# Designing a minibinder against a site-specific integrase

Target, a site-specific integrase from Pseudomonadota (possibly a single domain of it): MRSQRPNELGKSIERFFREYLPTLRGTSRHTIRNYRDALVLFLRFTSSQTAKAIEDLDLVDFTAKQVQDFLAFLEAERHNGVATRNARLAALHTFSRFLATEQPAYLAELQRVLVPTFLGT

Starting binder: MTEEEKKEARKKAKEAIEADVKLEKKIFEFIEKNKDKLSAEEIGELYGILNQFWFNNVAPKIKQAAYQ

Computed backbone of the complex, before any changes:
């Protein structure tokens, strides 16, 4: 059954929440929960856009374009306030910075993820 | 190329990542303490400071460590 195979994106997400965030001291439970919620929403959006099951998403699916499309989705479909949109973007940026330490070959794409600016309105 | 060069590059990347983590913690703590006083724009600018630090100080060292 394909849904049970480990993949690099899934492994990185697990290490991010189990090891990276708790090890950094000072990452509050509130921040960890917010980051988890943001990533889950992003994965659901990406699953819908790519017609892949969430467990089949991998590093190839975590792209600057997908993040930009996700931000547009948040604005259009969910009517998120600027603060909520920025918090979700911050979660994706923090994960992208972590992922670059584990996947240096993907550094150029992950740097592009960091380009979208936070909204001020 | 050499094991010594690889070790030094990994050390520098680790130090840069640790500095980034310290900055992130300070910024997140400040936002948590002051979120009722900060505009969405101000909070976004603080997140931007994190990204700028990472672009300038962390990414080059990760690239150096991966060149091996």
């Amino acid at each position: 059954m394909r849904s049970q195979r480990p993949n690099e994106l899934g492994k990185s997400i697990e290490r991010f929440f189990r090891e990276y965030l708790p090890t950094l001291r000072g990452t509050s439970r509130h921040t960890i929960r917010n980051y988890r919620d943001a990533l889950v929403l992003f994965l659901r959006f990406t699953s819908s856009q790519t017609a892949k099951a969430i467990e089949d998403l991998d590093l190839v699916d975590f792209t600057a374009k997908q993040v930009q499309d996700f931000l547009a989705f948040l604005e259009a479909e969910r009517h998120n306030g600027v603060a909520t949109r920025n918090a979700r973007l911050a979660a994706l940026h923090t994960f992208s910075r972590f992922l670059a330490t584990e996947q240096p070959a993907y550094l150029a794409e992950l740097q592009r993820v960091l380009v979208p600016t936070f909204l001020g309105t | 190329m050499t094991e010594e060069e690889k070790k030094e590059a990994r050390k520098k990347a680790k130090e840069a990542i640790e500095a980034d983590v310290k900055l992130e913690k300070k910024i997140f703590e400040f936002i948590e303490k002051n979120k009722d006083k900060l505009s969405a724009e101000e909070i976004g600018e603080l997140y931007g400071i994190l990204n700028q630090f990472w672009f300038n100080n962390v990414a080059p060292k990760i690239k150096q460590a991966a060149y091996q």

Nothing here was measured: all structures and outcomes came from a predictive model.

## Candidate 1: E to N at position 24, K to R at 25, F to Y at 28, E to D at 41

The starting binder was the first baseline, the design against which a candidate was compared. Its E24 hydrogen-bonded to target T94 and formed a salt bridge with R97. Binder K25 lay against target R25, F28 against Y35, and E41 grazed L119.

Predicted affinity decreased, and the baseline was kept. The model could not place this candidate reliably. Losing the charge at position 24 was a plausible cause, but the four substitutions could not be separated.

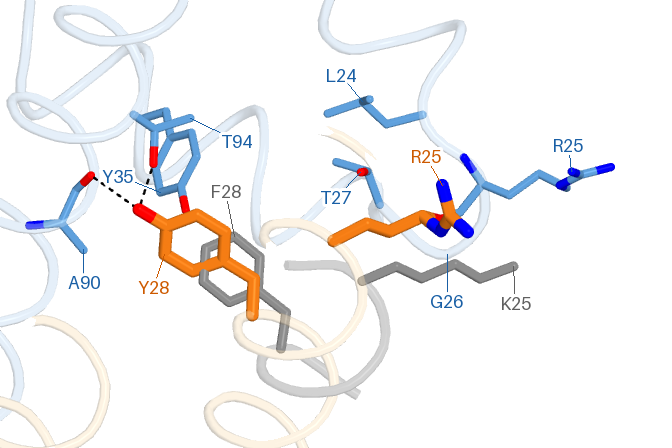
F to Y at position 28 and K to R at 25 near target L24, R25 and Y35, with old side chains in gray, new ones in orange and target residues in blue. The close-ups each come from a single predicted structure, whose polar contacts are dashed; a bond that most other predictions lack is treated as absent in the text.

## Candidate 2: K to N at position 25

Binder K25, on helix 1, rested against target R25, bringing two positive side chains together.

Predicted affinity was about the same, so K25 stayed. The asparagine kept the contact and hydrogen-bonded to both the side chain and backbone of target R25. These bonds may simply have replaced bonds to water, leaving little net gain.

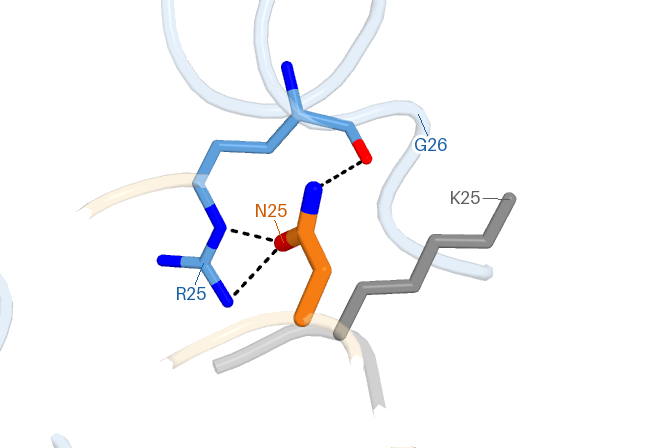
K to N at position 25, beside target R25 and G26.

## Candidate 3: E to Y at position 24

This substitution altered only the helix 1 glutamate that engaged target T94 and R97.

By the model, the candidate was less likely to bind, and it was dropped. No dependable binding arrangement emerged. Tyrosine is bulky and uncharged and cannot form a salt bridge, which suggested that the acid opposite target R97 helped anchor the binder.

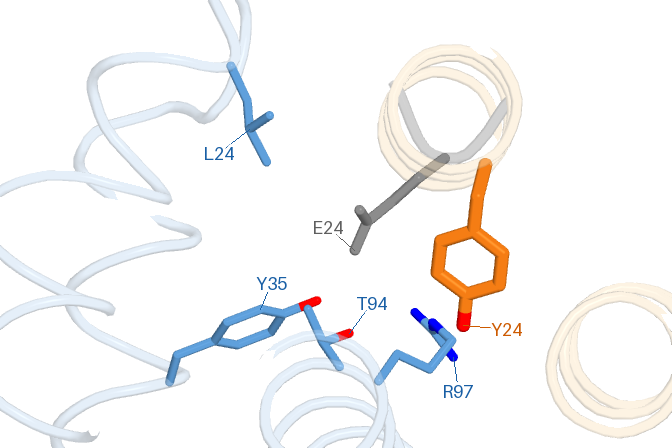
E to Y at position 24, laid onto the baseline's pose, with target L24, Y35, T94 and R97.

## Candidate 4: G to K at position 48, Y to F at 67

Binder G48, in helix 2, made only glancing contact with target F118. Y67, in the loop at the binder's end, had no consistent partner.

Predicted affinity increased greatly, and this became the baseline. Binder K48 lay along target F118, while F67 settled against P104 and A105. Lysine's hydrocarbon stem can cover an aromatic ring, and lysine favors a helix more than glycine does. Removing tyrosine's hydroxyl may also have suited the nonpolar patch at P104. Either substitution, or both, could have produced the gain.

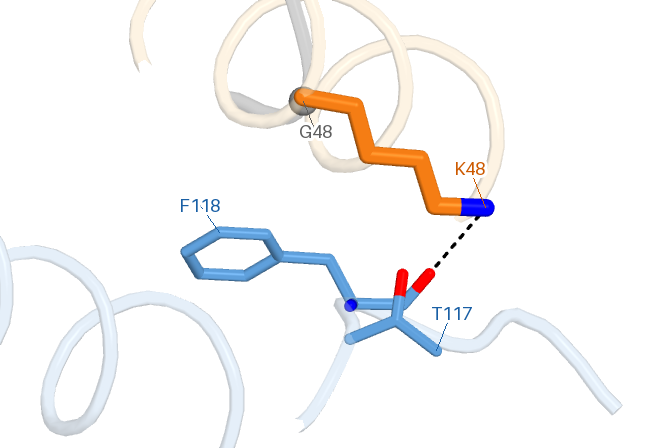
G to K at position 48, next to target T117 and F118.

## Candidate 5: F to L at position 55

Binder F55, on helix 2, sat against target Q111 and L114.

The model judged the leucine version more likely to bind, and it was carried forward. L55 kept both partners, while neighboring binder W54 lost its contact with Q111. The contacts alone did not explain the gain; a smaller hydrophobic side chain may have fitted more comfortably than a rigid ring.

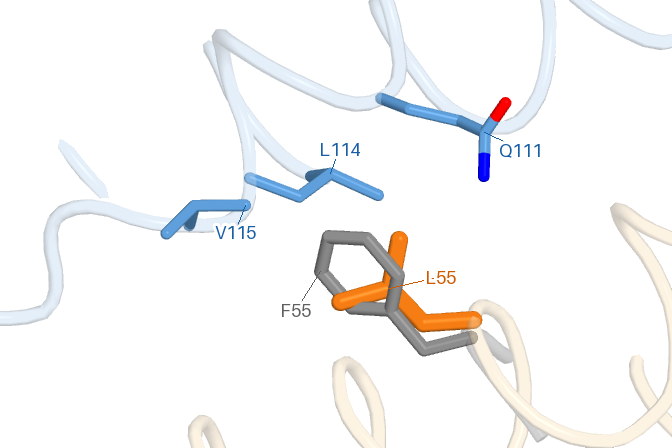
F to L at position 55, facing target Q111, L114 and V115.

## Candidate 6: K to R at position 25, L to Y at 55

In this baseline, binder K25 touched target L24 and R25, close to the latter's positive charge. Binder L55 contacted target Q111 and L114.

Predicted affinity fell sharply, and neither substitution was kept. The new arginine hydrogen-bonded to the backbone of target L24 and R25. Binder W54 regained Q111, but Y55 touched only Q111 and lost L114. A poorly fitting ring would agree with candidate 5, although the arginine, which retained the like-charge pairing, could also have contributed.

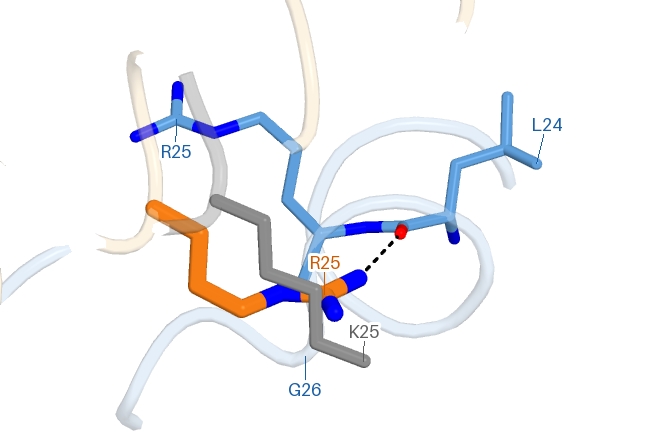
K to R at position 25, with target L24, R25 and G26.

## Candidate 7: E to T at position 41, W to D at 54

Binder E41 only brushed target T121. W54, in the middle of helix 2, was nestled among target R97, A100, L107 and L114.

This candidate was far less likely to bind, by the model, which found no convincing placement for it. The baseline stood. Replacing a large ring with a short acid in a mostly nonpolar pocket was the likelier cause, though it was not tested alone.

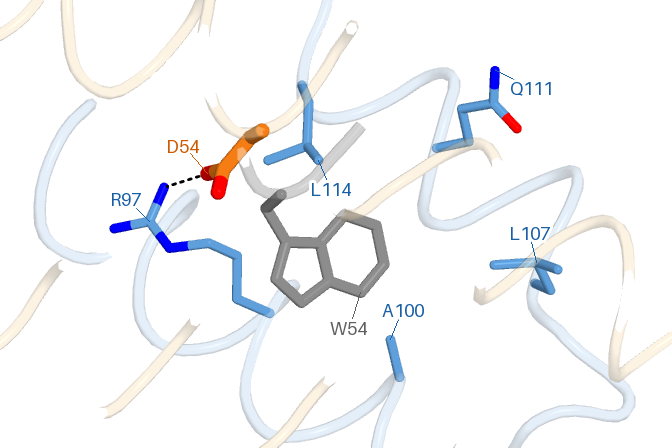
W to D at position 54, among target R97, A100, L107, Q111 and L114.

## Candidate 8: I to Y at position 62, A to Y at 66

Toward the end of helix 2, binder I62 contacted target T101, P104 and L107, and A66 lightly touched P104.

A large decrease in predicted affinity followed, and the pair was discarded. Binder Y66 leaned on target P104, but Y62 retained only T101, and binder K63 lost L107. One or both rings probably held this end of the helix away from the target.

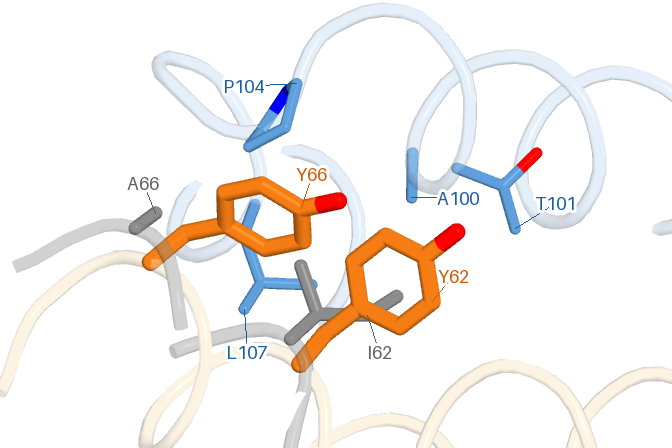
I to Y at position 62 and A to Y at 66, near target T101, P104 and L107.

## Candidate 9: E to K at position 29, L to Q at 50, N to W at 51, L to S at 55

Binder E29 skimmed target R25 and G26, and L50 skimmed R97. Binder N51 hydrogen-bonded to target H93 and R97 and touched L114, while L55 contacted Q111 and L114.

The model rated this combination much less likely to bind, leaving the baseline in place. Binder K29 grazed target G26, and Q50 lay against R97. W51 reached target L114, V115 and P116 and bonded to the L114 backbone, but the bonds to H93 and R97 were gone. Binder S55 had no steady partner, W54 regained target Q111, and I62 lost T101. The losses at positions 51 and 55 plausibly outweighed the new contacts.

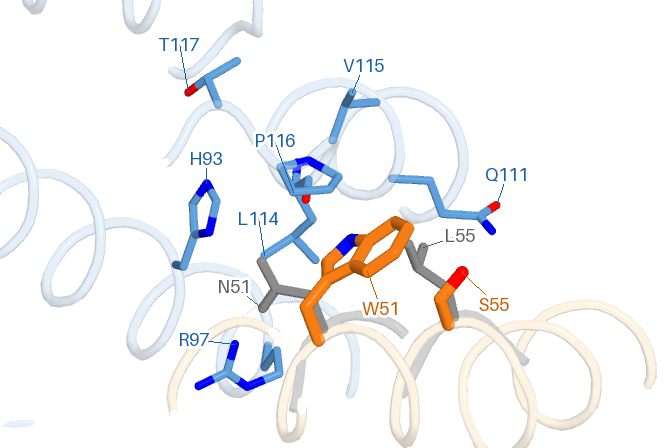
N to W at position 51 and L to S at 55, with target H93, R97, Q111 and L114.

## Candidate 10: A to K at position 40

Binder A40, near the start of helix 2, was just within reach of target V82 and N86.

Predicted affinity dropped steeply, so A40 remained. The lysine contacted target A83 instead. Elsewhere, binder K48 gained a hydrogen bond to target T117, and N51 lost its packing against L114. A long, positive side chain here may have nudged the whole helix out of its preferred position.

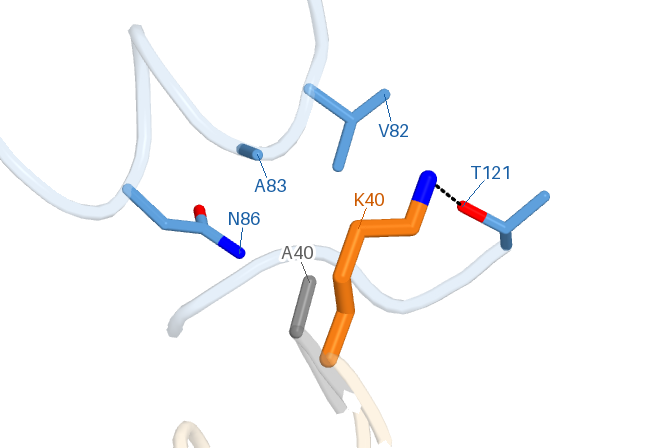
A to K at position 40, near target V82, A83 and N86.

## Candidate 11: D to S at position 20, A to D at 40, Y to R at 47, Q to K at 64

Binder D20 and Q64 had no lasting contact with the target. A40 sat at the edge of target V82 and N86, and Y47 rested on A90.

Predicted affinity increased, and all four substitutions entered the baseline. Binder S20 and K64 still made no steady contact. D40 met target V82 and A83, R47 spanned A90 and F118, and binder L50 now packed against target R97. Aspartate is short and suits the start of a helix, while arginine can lie flat on an aromatic ring. Both were reasonable explanations, but neither was isolated.

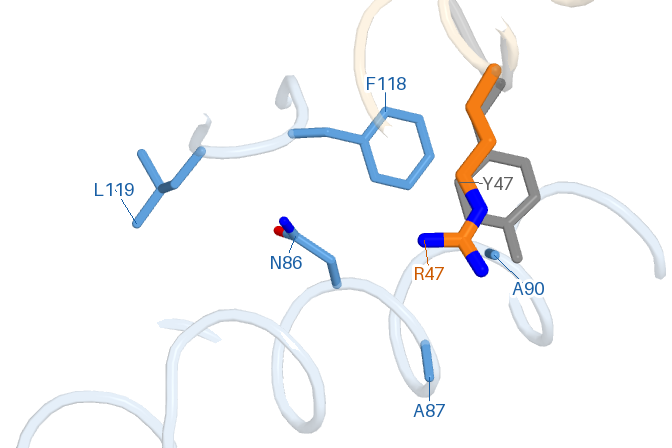
Y to R at position 47, with target N86, A90 and F118.

## Candidate 12: F to N at position 28

By now, binder F28 on helix 1 made only marginal contact with target R25 and Y35.

The candidate was more likely to bind, according to the model, and replaced the baseline. N28 just reached target Y35, and binder F67 lost its contact with target P104. No new interaction accounted for the gain. Perhaps a small polar residue suited this edge better than a poorly buried ring.

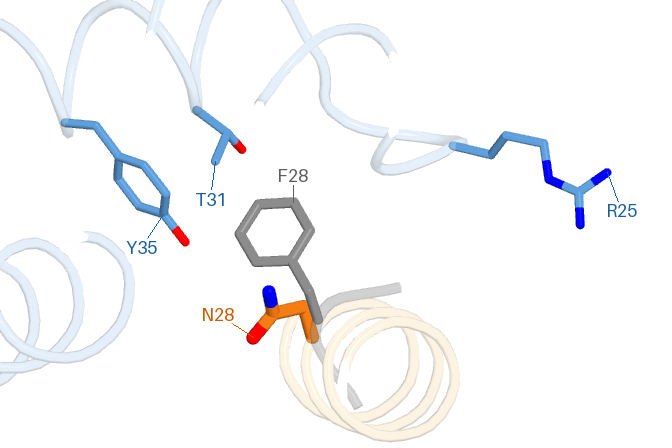
F to N at position 28, near target R25, T31 and Y35.

## Candidate 13: E to K at position 24, K to Y at 48

Binder E24 still held target T94 and R97, whereas K48 only grazed T117 and F118.

Predicted affinity decreased greatly, and the candidate was set aside. The model could not settle on a bound arrangement. A lysine facing target R97 would turn attraction into repulsion, consistent with the other replacements of E24, although Y48 may have shared the blame.

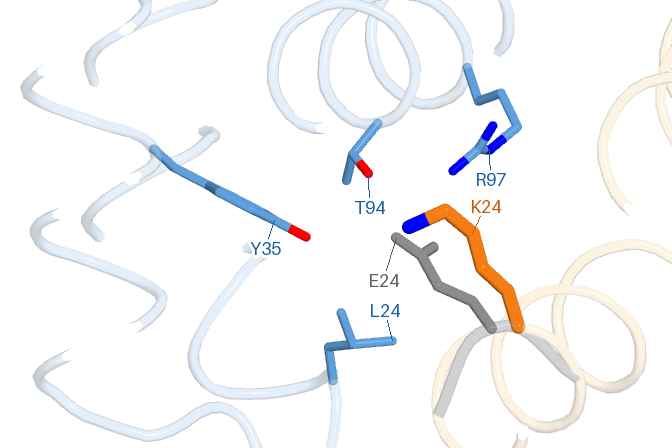
E to K at position 24, laid onto the baseline's pose, with target L24, Y35, T94 and R97.

## Candidate 14: A to S at position 66

Binder A66 sat against target P104 at the end of helix 2.

The predicted likelihood of binding hardly moved, and alanine was retained. Serine made the same contact. Being nearly as small, it apparently fitted equally well, and its hydroxyl found no partner on the target.

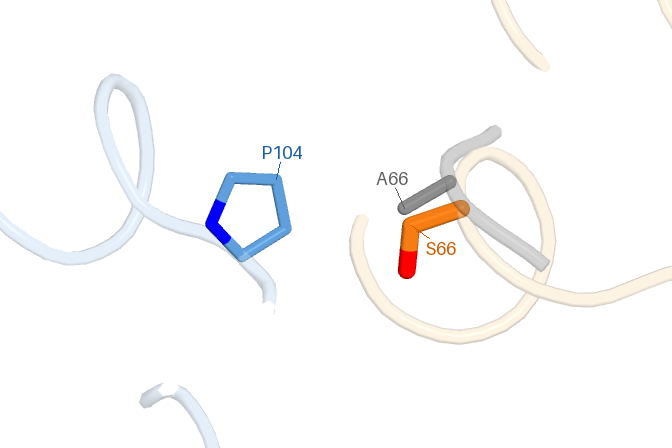
A to S at position 66, against target P104.

## Candidate 15: K to Q at position 25, K to N at 63

Binder K25 contacted target R25, and K63 on helix 2 contacted L107.

Predicted affinity stayed roughly level, as the baseline remained in place. Binder Q25 touched target L24 and R25, N63 kept L107, and binder N51 lost a hydrogen bond to the backbone of target L114. Neither positive charge seemed essential, in agreement with candidate 2 for position 25.

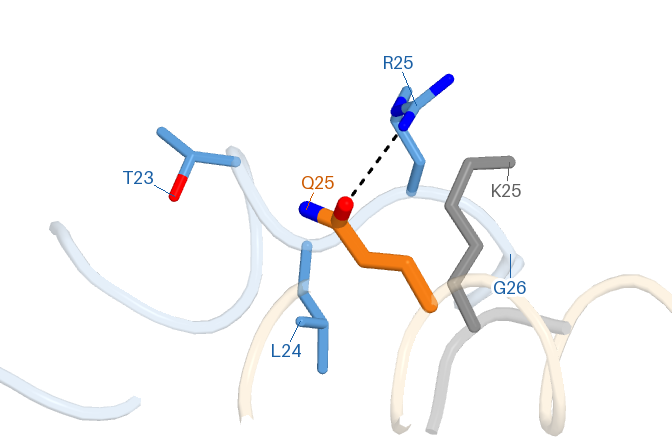
K to Q at position 25, beside target L24, R25 and G26.

## Candidate 16: N to L at position 51

Binder N51 hydrogen-bonded to target H93, R97 and the backbone of L114, and also packed against L114.

By the model, binding became far less likely, and N51 was kept. Leucine preserved the packing but none of the hydrogen bonds, and binder D40 lost target V82. Since leucine is close to asparagine in size, the likely cost was leaving polar target groups covered but unpaired. Tryptophan here had also lost the bonds to H93 and R97.

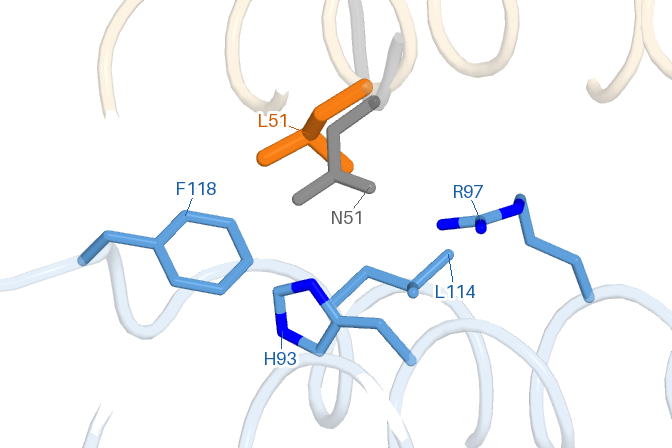
N to L at position 51, among target H93, R97, L114 and F118.

## The resulting design

Candidate 12 was the best overall, with a confidently modelled interface and much higher predicted affinity than the start. It carried the substitutions from candidates 4, 5, 11 and 12.

Final binder: MTEEEKKEARKKAKEAIEASVKLEKKINEFIEKNKDKLSDEEIGELRKILNQFWLNNVAPKIKKAAFQ

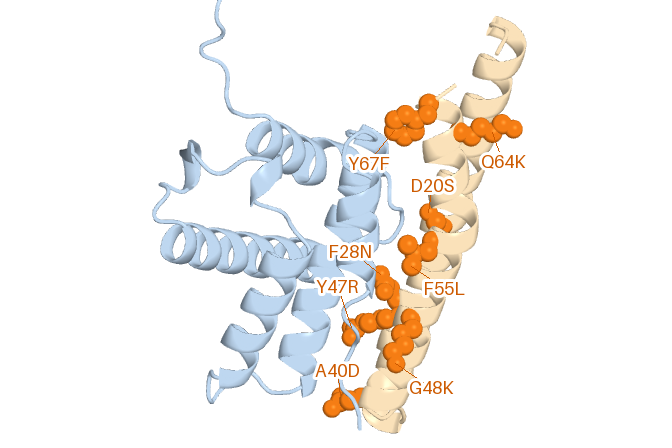
The final complex, with the target in pale blue, the binder in pale orange and the side chains that differ from the start as orange spheres.

## What the predictions favored for this target

The predictions favored a polar center around target R97. Binder position 24 called for glutamate, pairing with R97 and T94, and position 51 for asparagine, bonding to H93, R97 and the L114 backbone. Every candidate that replaced either fared worse.

Beside this center, nonpolar contacts were favored: binder W54 among target R97, A100, L107 and L114, L55 against Q111 and L114, and I62 against T101, P104 and L107. Leucine outperformed phenylalanine at position 55, while the evidence for W54 and I62 came from paired substitutions. Binder I17 and V21 touched target T101 and L24 but were never varied.

At the edges, the model preferred asparagine to phenylalanine at binder position 28, accepted alanine or serine at 66, and tolerated neutral amides at 25 and 63. Binder D40, R47, K48 and F67 arrived in favorable groups, so their individual value remained uncertain.

The predictions argued against lysine at binder position 40 and against losing the polar partners of target R97. More tentatively, they disfavored an acid at 54, tyrosine or serine at 55, and paired tyrosines at 62 and 66.